Residue-level notes on a computationally designed minibinder for an integrase catalytic domain-containing protein from Aerococcaceae

The target is the integrase catalytic domain-containing protein from Aerococcaceae, and the binder is a minibinder of 81 residues.

Target sequence: MDFDFGEVKLEIAGKVRTYHLAVFASPASDFYWAYLYTNQKQDVFQEAHVQFFEMVGGVYQEVVYDNMRNVVTRFIGRSEKELNESLIKLSLYYGFEINVTNCFSGHEKGTVEGRVKHIRRQCFSKSYQFSSIEAARDHLTQQLIRLNQKSQIVEEKQYLLTYRPPFELAEMVQCRVNKYSIIQYETNAYSVPDYLVGHTVQLKVYPEYFVVYANHEEVCRHKK

Starting binder sequence: MEMSPEEIIEEFERLMKNFKNRKKALKLLKKVVKTNDAINLQIIERYLKRAEKLIKNGNPKIADKILKAIMEFVLEVLMQN

Co-folded model of the target and the binder:
Amino acid sequence: MDFDFGEVKLEIAGKVRTYHLAVFASPASDFYWAYLYTNQKQDVFQEAHVQFFEMVGGVYQEVVYDNMRNVVTRFIGRSEKELNESLIKLSLYYGFEINVTNCFSGHEKGTVEGRVKHIRRQCFSKSYQFSSIEAARDHLTQQLIRLNQKSQIVEEKQYLLTYRPPFELAEMVQCRVNKYSIIQYETNAYSVPDYLVGHTVQLKVYPEYFVVYANHEEVCRHKK
Amino acid sequence: MEMSPEEIIEEFERLMKNFKNRKKALKLLKKVVKTNDAINLQIIERYLKRAEKLIKNGNPKIADKILKAIMEFVLEVLMQN
Repeated sequence: MDFDFGEVKLEIAGKVRTYHLAVFASPASDFYWAYLYTNQKQDVFQEAHVQFFEMVGGVYQEVVYDNMRNVVTRFIGRSEKELNESLIKLSLYYGFEINVTNCFSGHEKGTVEGRVKHIRRQCFSKSYQFSSIEAARDHLTQQLIRLNQKSQIVEEKQYLLTYRPPFELAEMVQCRVNKYSIIQYETNAYSVPDYLVGHTVQLKVYPEYFVVYANHEEVCRHKK
Repeated sequence: MEMSPEEIIEEFERLMKNFKNRKKALKLLKKVVKTNDAINLQIIERYLKRAEKLIKNGNPKIADKILKAIMEFVLEVLMQN
């Protein structure tokens, strides 16, 4: 499965802007999927993967990328690449391998690049004005159903890894429980069960809350 | 010989405090992965090989991101079981 971002100019709610098209394309099945976003920052890059795997109901064993900033944060000497940490975590969670094309393989980007051009021509050349981004997304989704009619996606789905619930980025943090049964996290104090006094607990930190673990078990949760 | 998830986390964090211990931290993770079928996955072994290559080539700080990401995943799996 290949991934890239493309760009498309659309008039949405009377304003012409450049929108970002996340594209997944399978050379093996001729299946492809796309979705519109307002940017291509790291949170959108991650969300595109989550939405795609949910839509197909499975996980591809490998995703192939160009040397984009969402994938490679820096080059190390001549041959090593530092991968984006959030992409490593996404890859570990879903089980797909990250494959990065060589910088000199720009000529060989044709499959995904060709699908970006095809989507622009088939979906947006005559229909480029929408009342909202949701309307543009609905239009794109309907057009993709038509464009994928001859794809071999049904056969390809047999080889996918088992689907997992939508990925949420979480951070693991250790905290020591003080004599008042309190842990400190990011300048705030939170209570934990008294039997944990003097022990170290593990926090699994989500965007809006965290979960406290001791002895492999959840002991409490707190809003941040 | 058998370590609890808490003991594994503590030993990993202790080893990660000193760059001289990165090979030991890698060996710890390899042992944990091999002895736990729920986490002995092809993707994890590929990341372990990548981290080993980075350490051998004098890039232990870059390997730290991979080692920490693997440890977080291992912990999540072990805490569910």

All structures and effects described here are computed by a structural model, not measured; they are likely but remain unverified.

Trial 1 makes one substitution, K53R, in helix 3 of the binder. It leaves what is predicted to be a stronger binder, and R53 is carried forward. In the starting design K53 forms a salt bridge with the target's E80. In the new model R53 only grazes E80, while the binder's R50, also in helix 3, gains a salt bridge to that same glutamate. The likely benefit is that arginine keeps positive charge beside an acidic residue, with R50 now sharing the work.

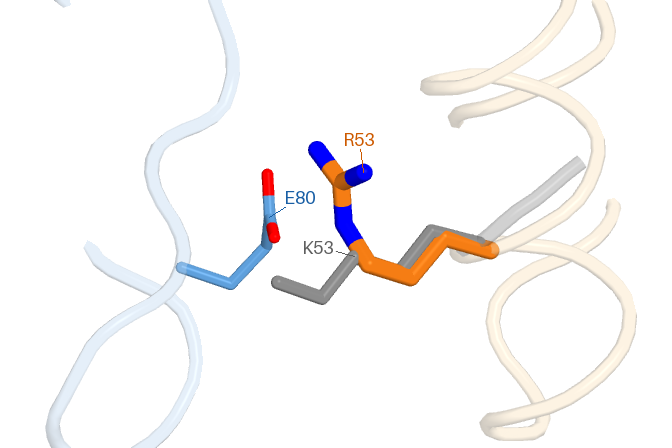
K53R, with the old side chain in gray, the new one in orange and the target's E80 in blue. These views use one predicted model apiece and draw its polar contacts as dashes; a bond that most other predictions lack is treated as absent in the text.

Trial 2 combines Y47L in helix 3 with I66V and M79H in helix 4. Relative to the best design so far, the combination is predicted to make a much poorer binder of the target, and it is dropped. Y47 packs against the target's I88, S91 and L92 and hydrogen-bonds to S91; M79 packs on the target's M172, Q202 and Y213; I66 makes only light contact with I88. The model does not place the variant reliably, so no new contacts can be read. Leucine has neither the ring nor the hydroxyl of tyrosine, which may contribute, but the trial cannot separate the three changes.

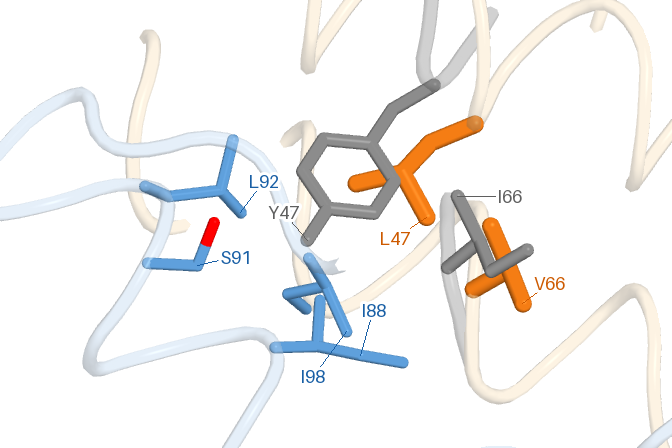
Y47L and I66V, with the target's I88, S91, L92 and I98.

Trial 3 joins R50E in helix 3 to E72A, F73P and L78A in helix 4. Provided these four are present, the binder's hold on the target is predicted to loosen greatly, and none is kept. R50 pairs with the target's E80, hydrogen-bonds to the backbone of K81 and packs on L83. E72 forms a salt bridge with K89 and packs on M172, F73 packs on L92 and Y93, and the backbone of L78 hydrogen-bonds to H216. Again the model gives no trustworthy placement. One plausible cause is R50E, which sets a negative charge facing the target's acidic E80, though the blame cannot be assigned.

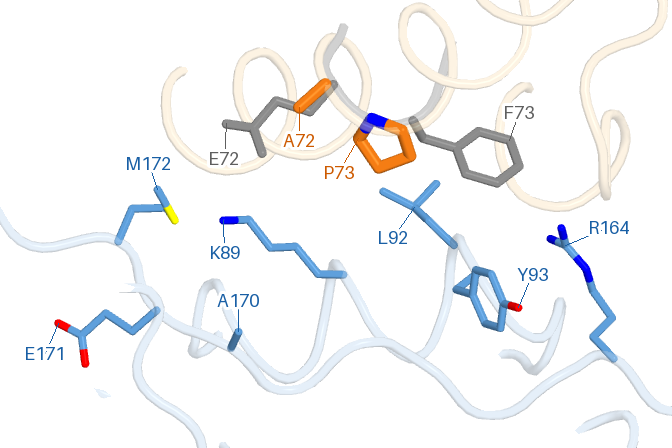
F73P and E72A, with the target's K89, L92, Y93, R164, A170, E171 and M172.

Trial 4 tests E13F alone, in helix 1. It leaves a binder predicted to be about equally good, so the best design so far retains E13. That glutamate only brushes the target's Q174, and F13 settles into no steady contact in this model. With little lost and little gained, a neutral result is unsurprising.

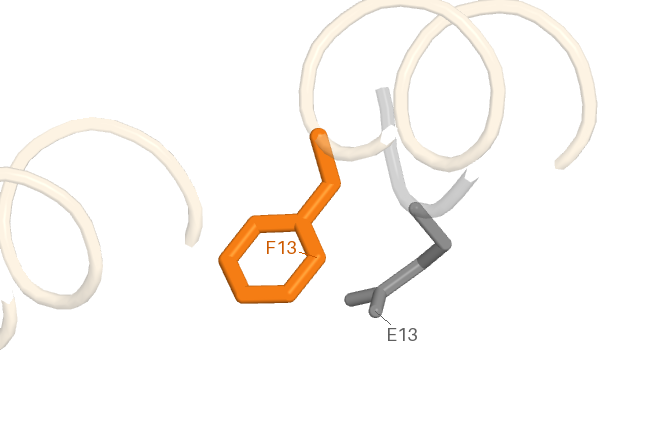
E13F, with the earlier binder laid onto the new pose; no target residue is close enough to be drawn.

Trial 5 tests Y47F alone, in helix 3. Relative to the best design so far, it is predicted to make a roughly equivalent binder of the target, and Y47 stays. F47 gives up the hydrogen bond to the target's S91 but still packs on I88, S91 and L92, and now reaches I98 too. Elsewhere, P5 loses its packing on H216 and M79 its packing on M172 and Y213. The retained aromatic ring probably accounts for most of what this position contributes.

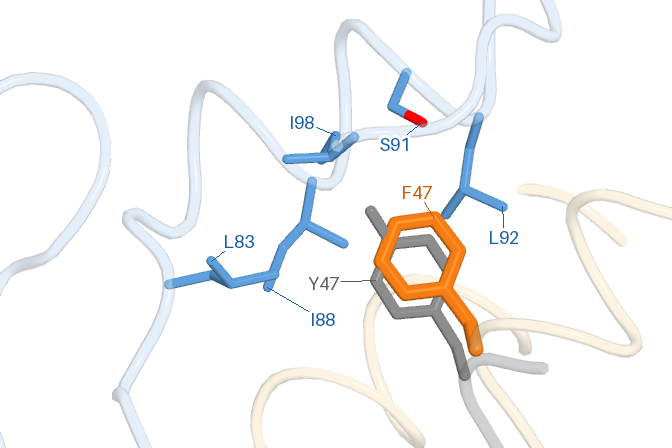
Y47F, with the target's L83, I88, S91, L92 and I98.

Trial 6 combines P5V in helix 1 with R46Y, Y47A and R53L in helix 3. Provided all four are present, the binder's grip is predicted to loosen greatly, and the set is rejected. Before the change, P5 packs on the target's H216, R46 packs on and forms a salt bridge with E97, Y47 covers I88, S91 and L92, and R53 lies near E80. The variant has no dependable modelled position. The set removes positive charge facing both E97 and E80, a likely but unisolated part of the loss.

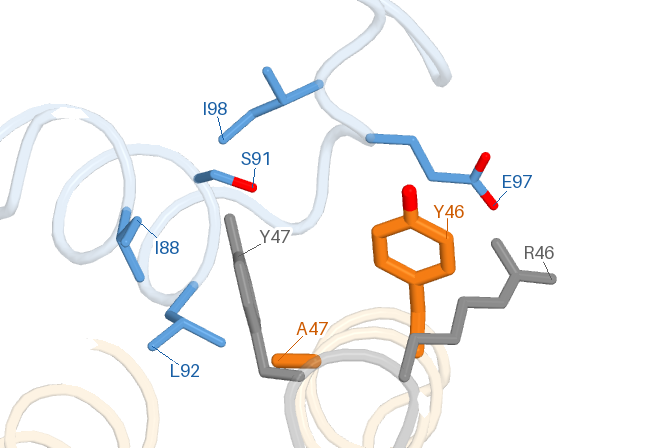
Y47A and R46Y, with the target's I88, S91, L92, E97 and I98.

Trial 7 combines I9S in helix 1 with K65H and L78Y in helix 4. It leaves what is predicted to be a weaker binder, and the best design so far is unchanged. S9 exchanges packing on the target's Q174 and Q202 for a hydrogen bond to Q174. H65 packs on E82 and E85 and hydrogen-bonds to the backbone of L83, but the salt bridge from K65 to E82 is gone. Y78 packs on H216 in place of the backbone hydrogen bond made by L78. R50 also loses its salt bridge to E80. The lost charge pairing may outweigh the new contacts, though the three changes are not separated.

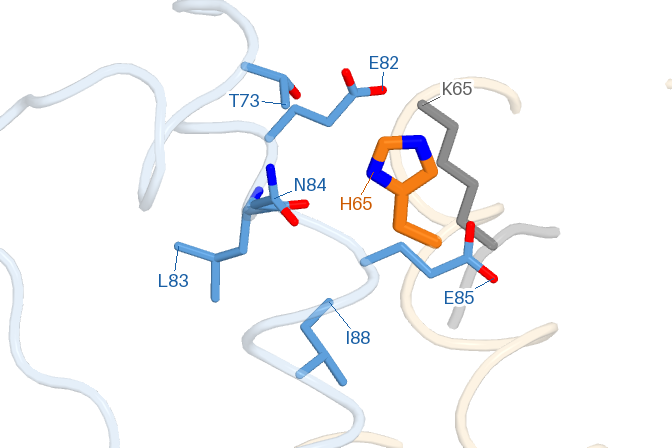
K65H, with the target's T73, E82, L83, N84, E85 and I88.

Trial 8 combines R46K and R53K in helix 3 with N59V in a loop. Relative to the best design so far, this set is predicted to make a much poorer binder of the target, and it is set aside. Yet K46 keeps both the packing and the salt bridge with the target's E97, K53 regains a salt bridge with E80, and V59 packs on I76, which N59 barely reached. The losses are P5 from H216, I43 from E97 and the R50 salt bridge to E80. These contacts do not explain so large a drop.

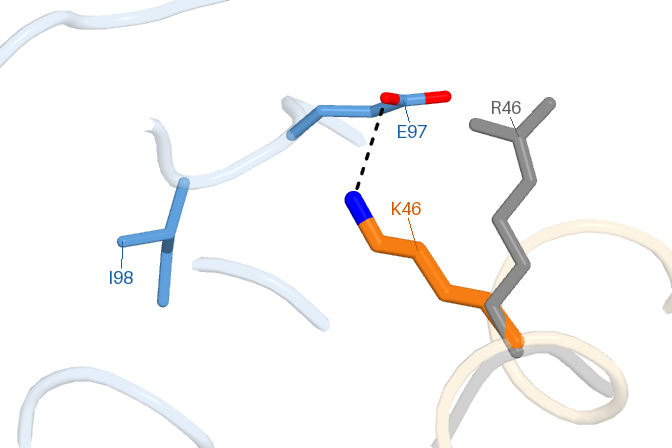
R46K, with the target's E97 and I98.

Trial 9 pairs R46K again, now with N59H in the loop and I70V in helix 4. Provided these three are present, the binder's hold on the target is predicted to tighten, and all are carried forward. K46 preserves the packing and salt bridge with the target's E97. H59 packs on I76 and V70 packs on L92, where N59 and I70 made only slight contact; M79 loses its packing on M172. The firmer packing at I76 and L92 may explain the gain, but no single change can be credited.

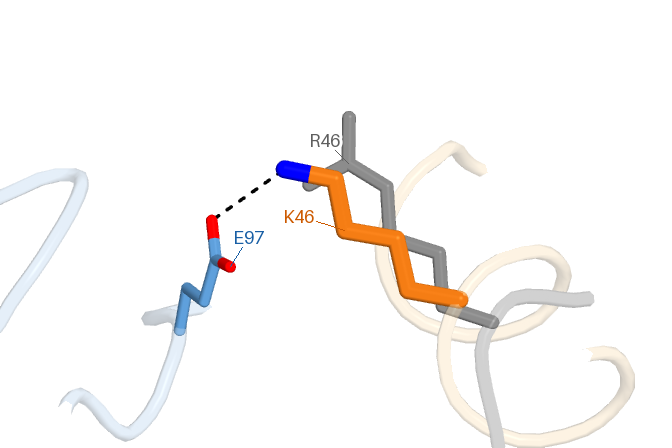
R46K, with the target's E97.

Trial 10 combines Y47L and R53I in helix 3 with A69R in helix 4. It leaves what is predicted to be a far weaker binder, and the best design so far stands. Y47 still packs on the target's I88, S91 and L92 and hydrogen-bonds to S91, R53 now forms a salt bridge with E80, and the small A69 lies lightly against I88, K89 and L92. No reliable placement results. Isoleucine cannot pair with E80, one likely cost, while A69R adds a positive charge near K89; the shares remain unknown.

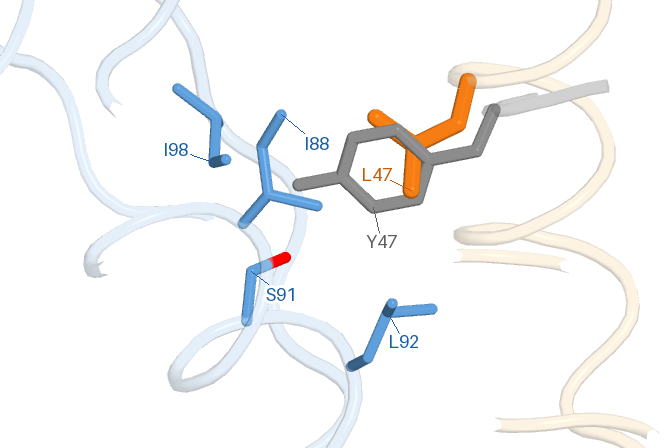
Y47L, with the target's I88, S91, L92 and I98.

Trial 11 combines E13F in helix 1 with L41K, I43V and R50K in helix 3. Relative to the best design so far, the set is predicted to make a better binder of the target, and all four are carried forward. F13, neutral when tried alone in an earlier background, now packs on the target's M172, V173, Q174 and Q202. V43 packs on G95, F96 and E97, where I43 touched only E97. K50 keeps every contact of R50: the salt bridge with E80, the hydrogen bond to the backbone of K81 and the packing on L83. K41 touches nothing on the target. The added nonpolar packing is a reasonable explanation, without credit to any one change.

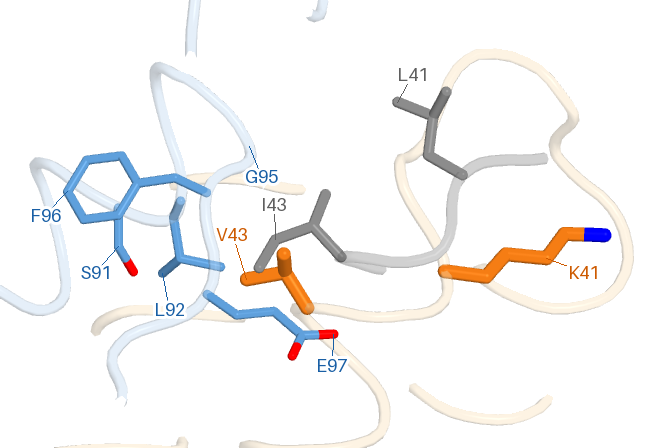
I43V and L41K, with the target's S91, L92, G95, F96 and E97.

Trial 12 tests M79K alone, in helix 4. Provided K79 is present, the binder's hold on the target is predicted to loosen, and M79 is retained. M79 packs on the target's M172, Q202 and Y213; K79 has no steady contact. A charged side chain is probably a poor substitute for a nonpolar one here.

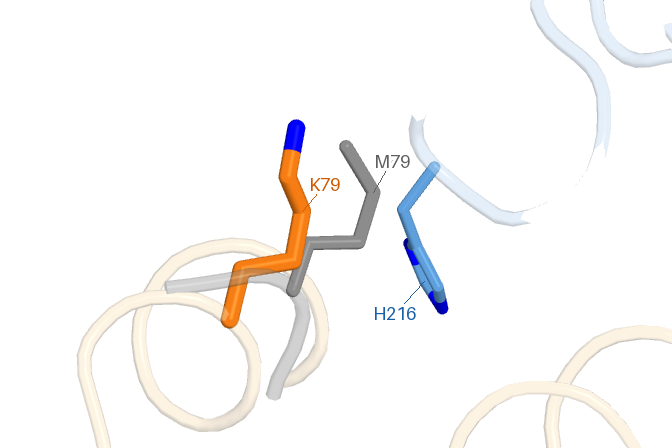
M79K, with the earlier binder laid onto the new pose and the target's H216 drawn.

Trial 13 combines E6H in helix 1, Y47L and K50Q in helix 3, and K65W in helix 4. It leaves what is predicted to be a far weaker binder, and none is adopted. H6 loses the hydrogen bond that E6 makes to the target's H216. L47 still packs on I88 and L92 but cannot hydrogen-bond to S91. Q50 hydrogen-bonds to E80 and to the backbone of K81, without the salt bridge or the packing on L83. W65 hardly meets E82, which K65 holds by a salt bridge. Losing two positive charges opposite acidic residues is a likely contributor.

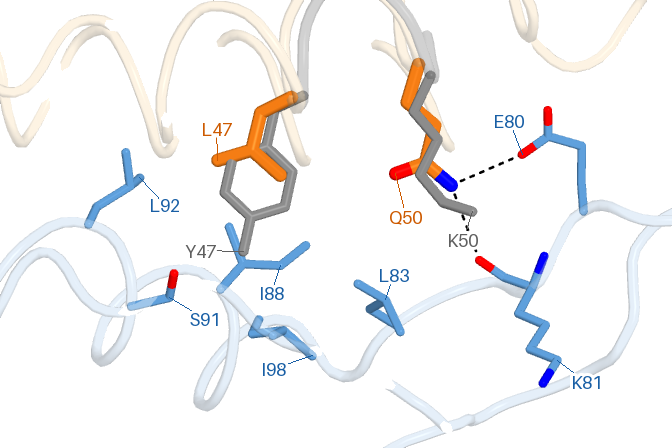
Y47L and K50Q, with the target's E80, K81, L83, I88, S91, L92 and I98.

Trial 14 combines Y47F and K49D in helix 3 with Q80S in helix 4. Relative to the best design so far, it is predicted to make a roughly equivalent binder of the target, and the substitutions are not kept. F47 again trades the hydrogen bond to the target's S91 for packing that extends to I98. Position 49 touches nothing before or after. S80 loses both the hydrogen bond and the packing that Q80 has with Y213, with no evident overall penalty. The aromatic ring at 47 again seems to suffice.

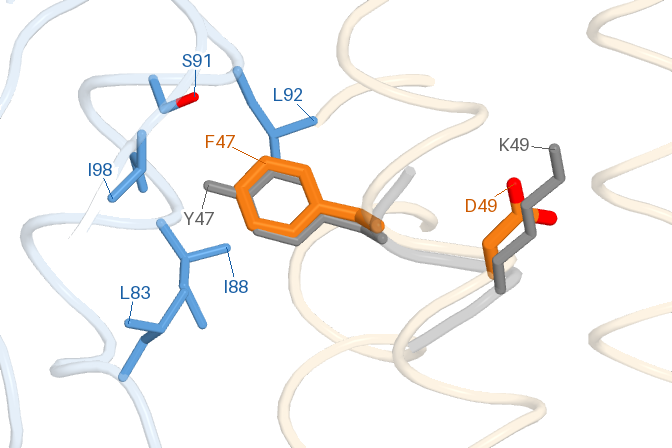
Y47F and K49D, with the target's L83, I88, S91, L92 and I98.

Trial 15 combines R53Q in helix 3 with I66K, F73A and Q80R in helix 4. Provided these four are present, the binder's hold is predicted to loosen greatly, and the best design so far stays as it was. R53 forms a salt bridge with the target's E80, F73 packs on L92 and Y93, Q80 contacts Y213, and I66 lightly touches I88. The variant cannot be placed with confidence. Shrinking F73 to alanine removes a large nonpolar surface, a probable but unproven cause.

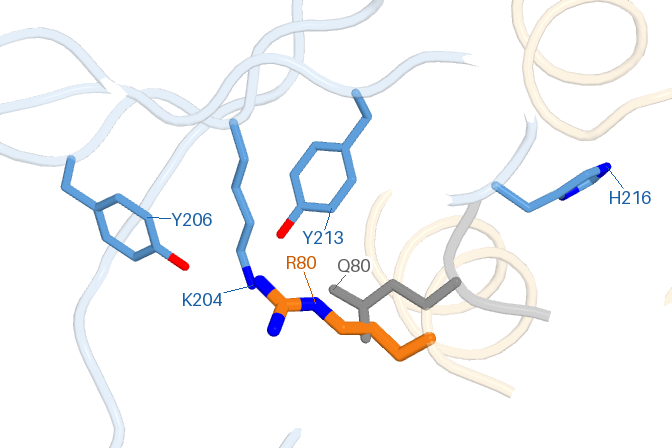
Q80R, with the variant laid onto the earlier design's pose and the target's K204, Y206, Y213 and H216.

The overall best is therefore the design from trial 11, predicted to be far better than the start. It carries E13F, L41K, I43V, R46K, R50K, K53R, N59H and I70V.

Final binder sequence: MEMSPEEIIEEFFRLMKNFKNRKKALKLLKKVVKTNDAINKQVIEKYLKKAERLIKNGHPKIADKILKAVMEFVLEVLMQN

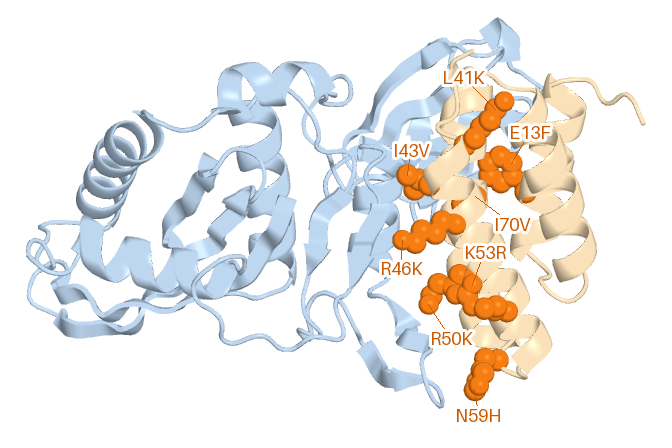
The whole final complex, with the target in pale blue, the binder in pale orange and the side chains that differ from the start as orange spheres.

Taken together, the predictions favor a binder that matches the target's acidic strands with positive charge. Position 50 faces E80 and suits arginine or lysine; glutamate and glutamine appear only in sets that fail. Position 53 favors arginine, which beats lysine in a direct test, while leucine, isoleucine and glutamine occur only in failing sets. Lysine at 65 answers E82, and neither histidine nor tryptophan replaces it successfully in combination. At 46, lysine and arginine both pair with E97. The charges reverse near K89 and K204, where E72 and E76 form salt bridges; E76 is never varied.

Between these charges the target wants nonpolar and aromatic surface. Position 47 needs an aromatic ring against I88 and L92: tyrosine and phenylalanine are predicted to be equivalent, whereas leucine and alanine appear only in much weaker sets. F73 serves L92 and Y93, and M79 serves M172, Q202 and Y213, where lysine alone is harmful. F13, V43, H59 and V70 add packing in favorable sets, but their separate values are unknown. What to avoid is acidic or neutral side chains opposite E80, lysine at 79, and, more tentatively, the loss of the large side chain at 73.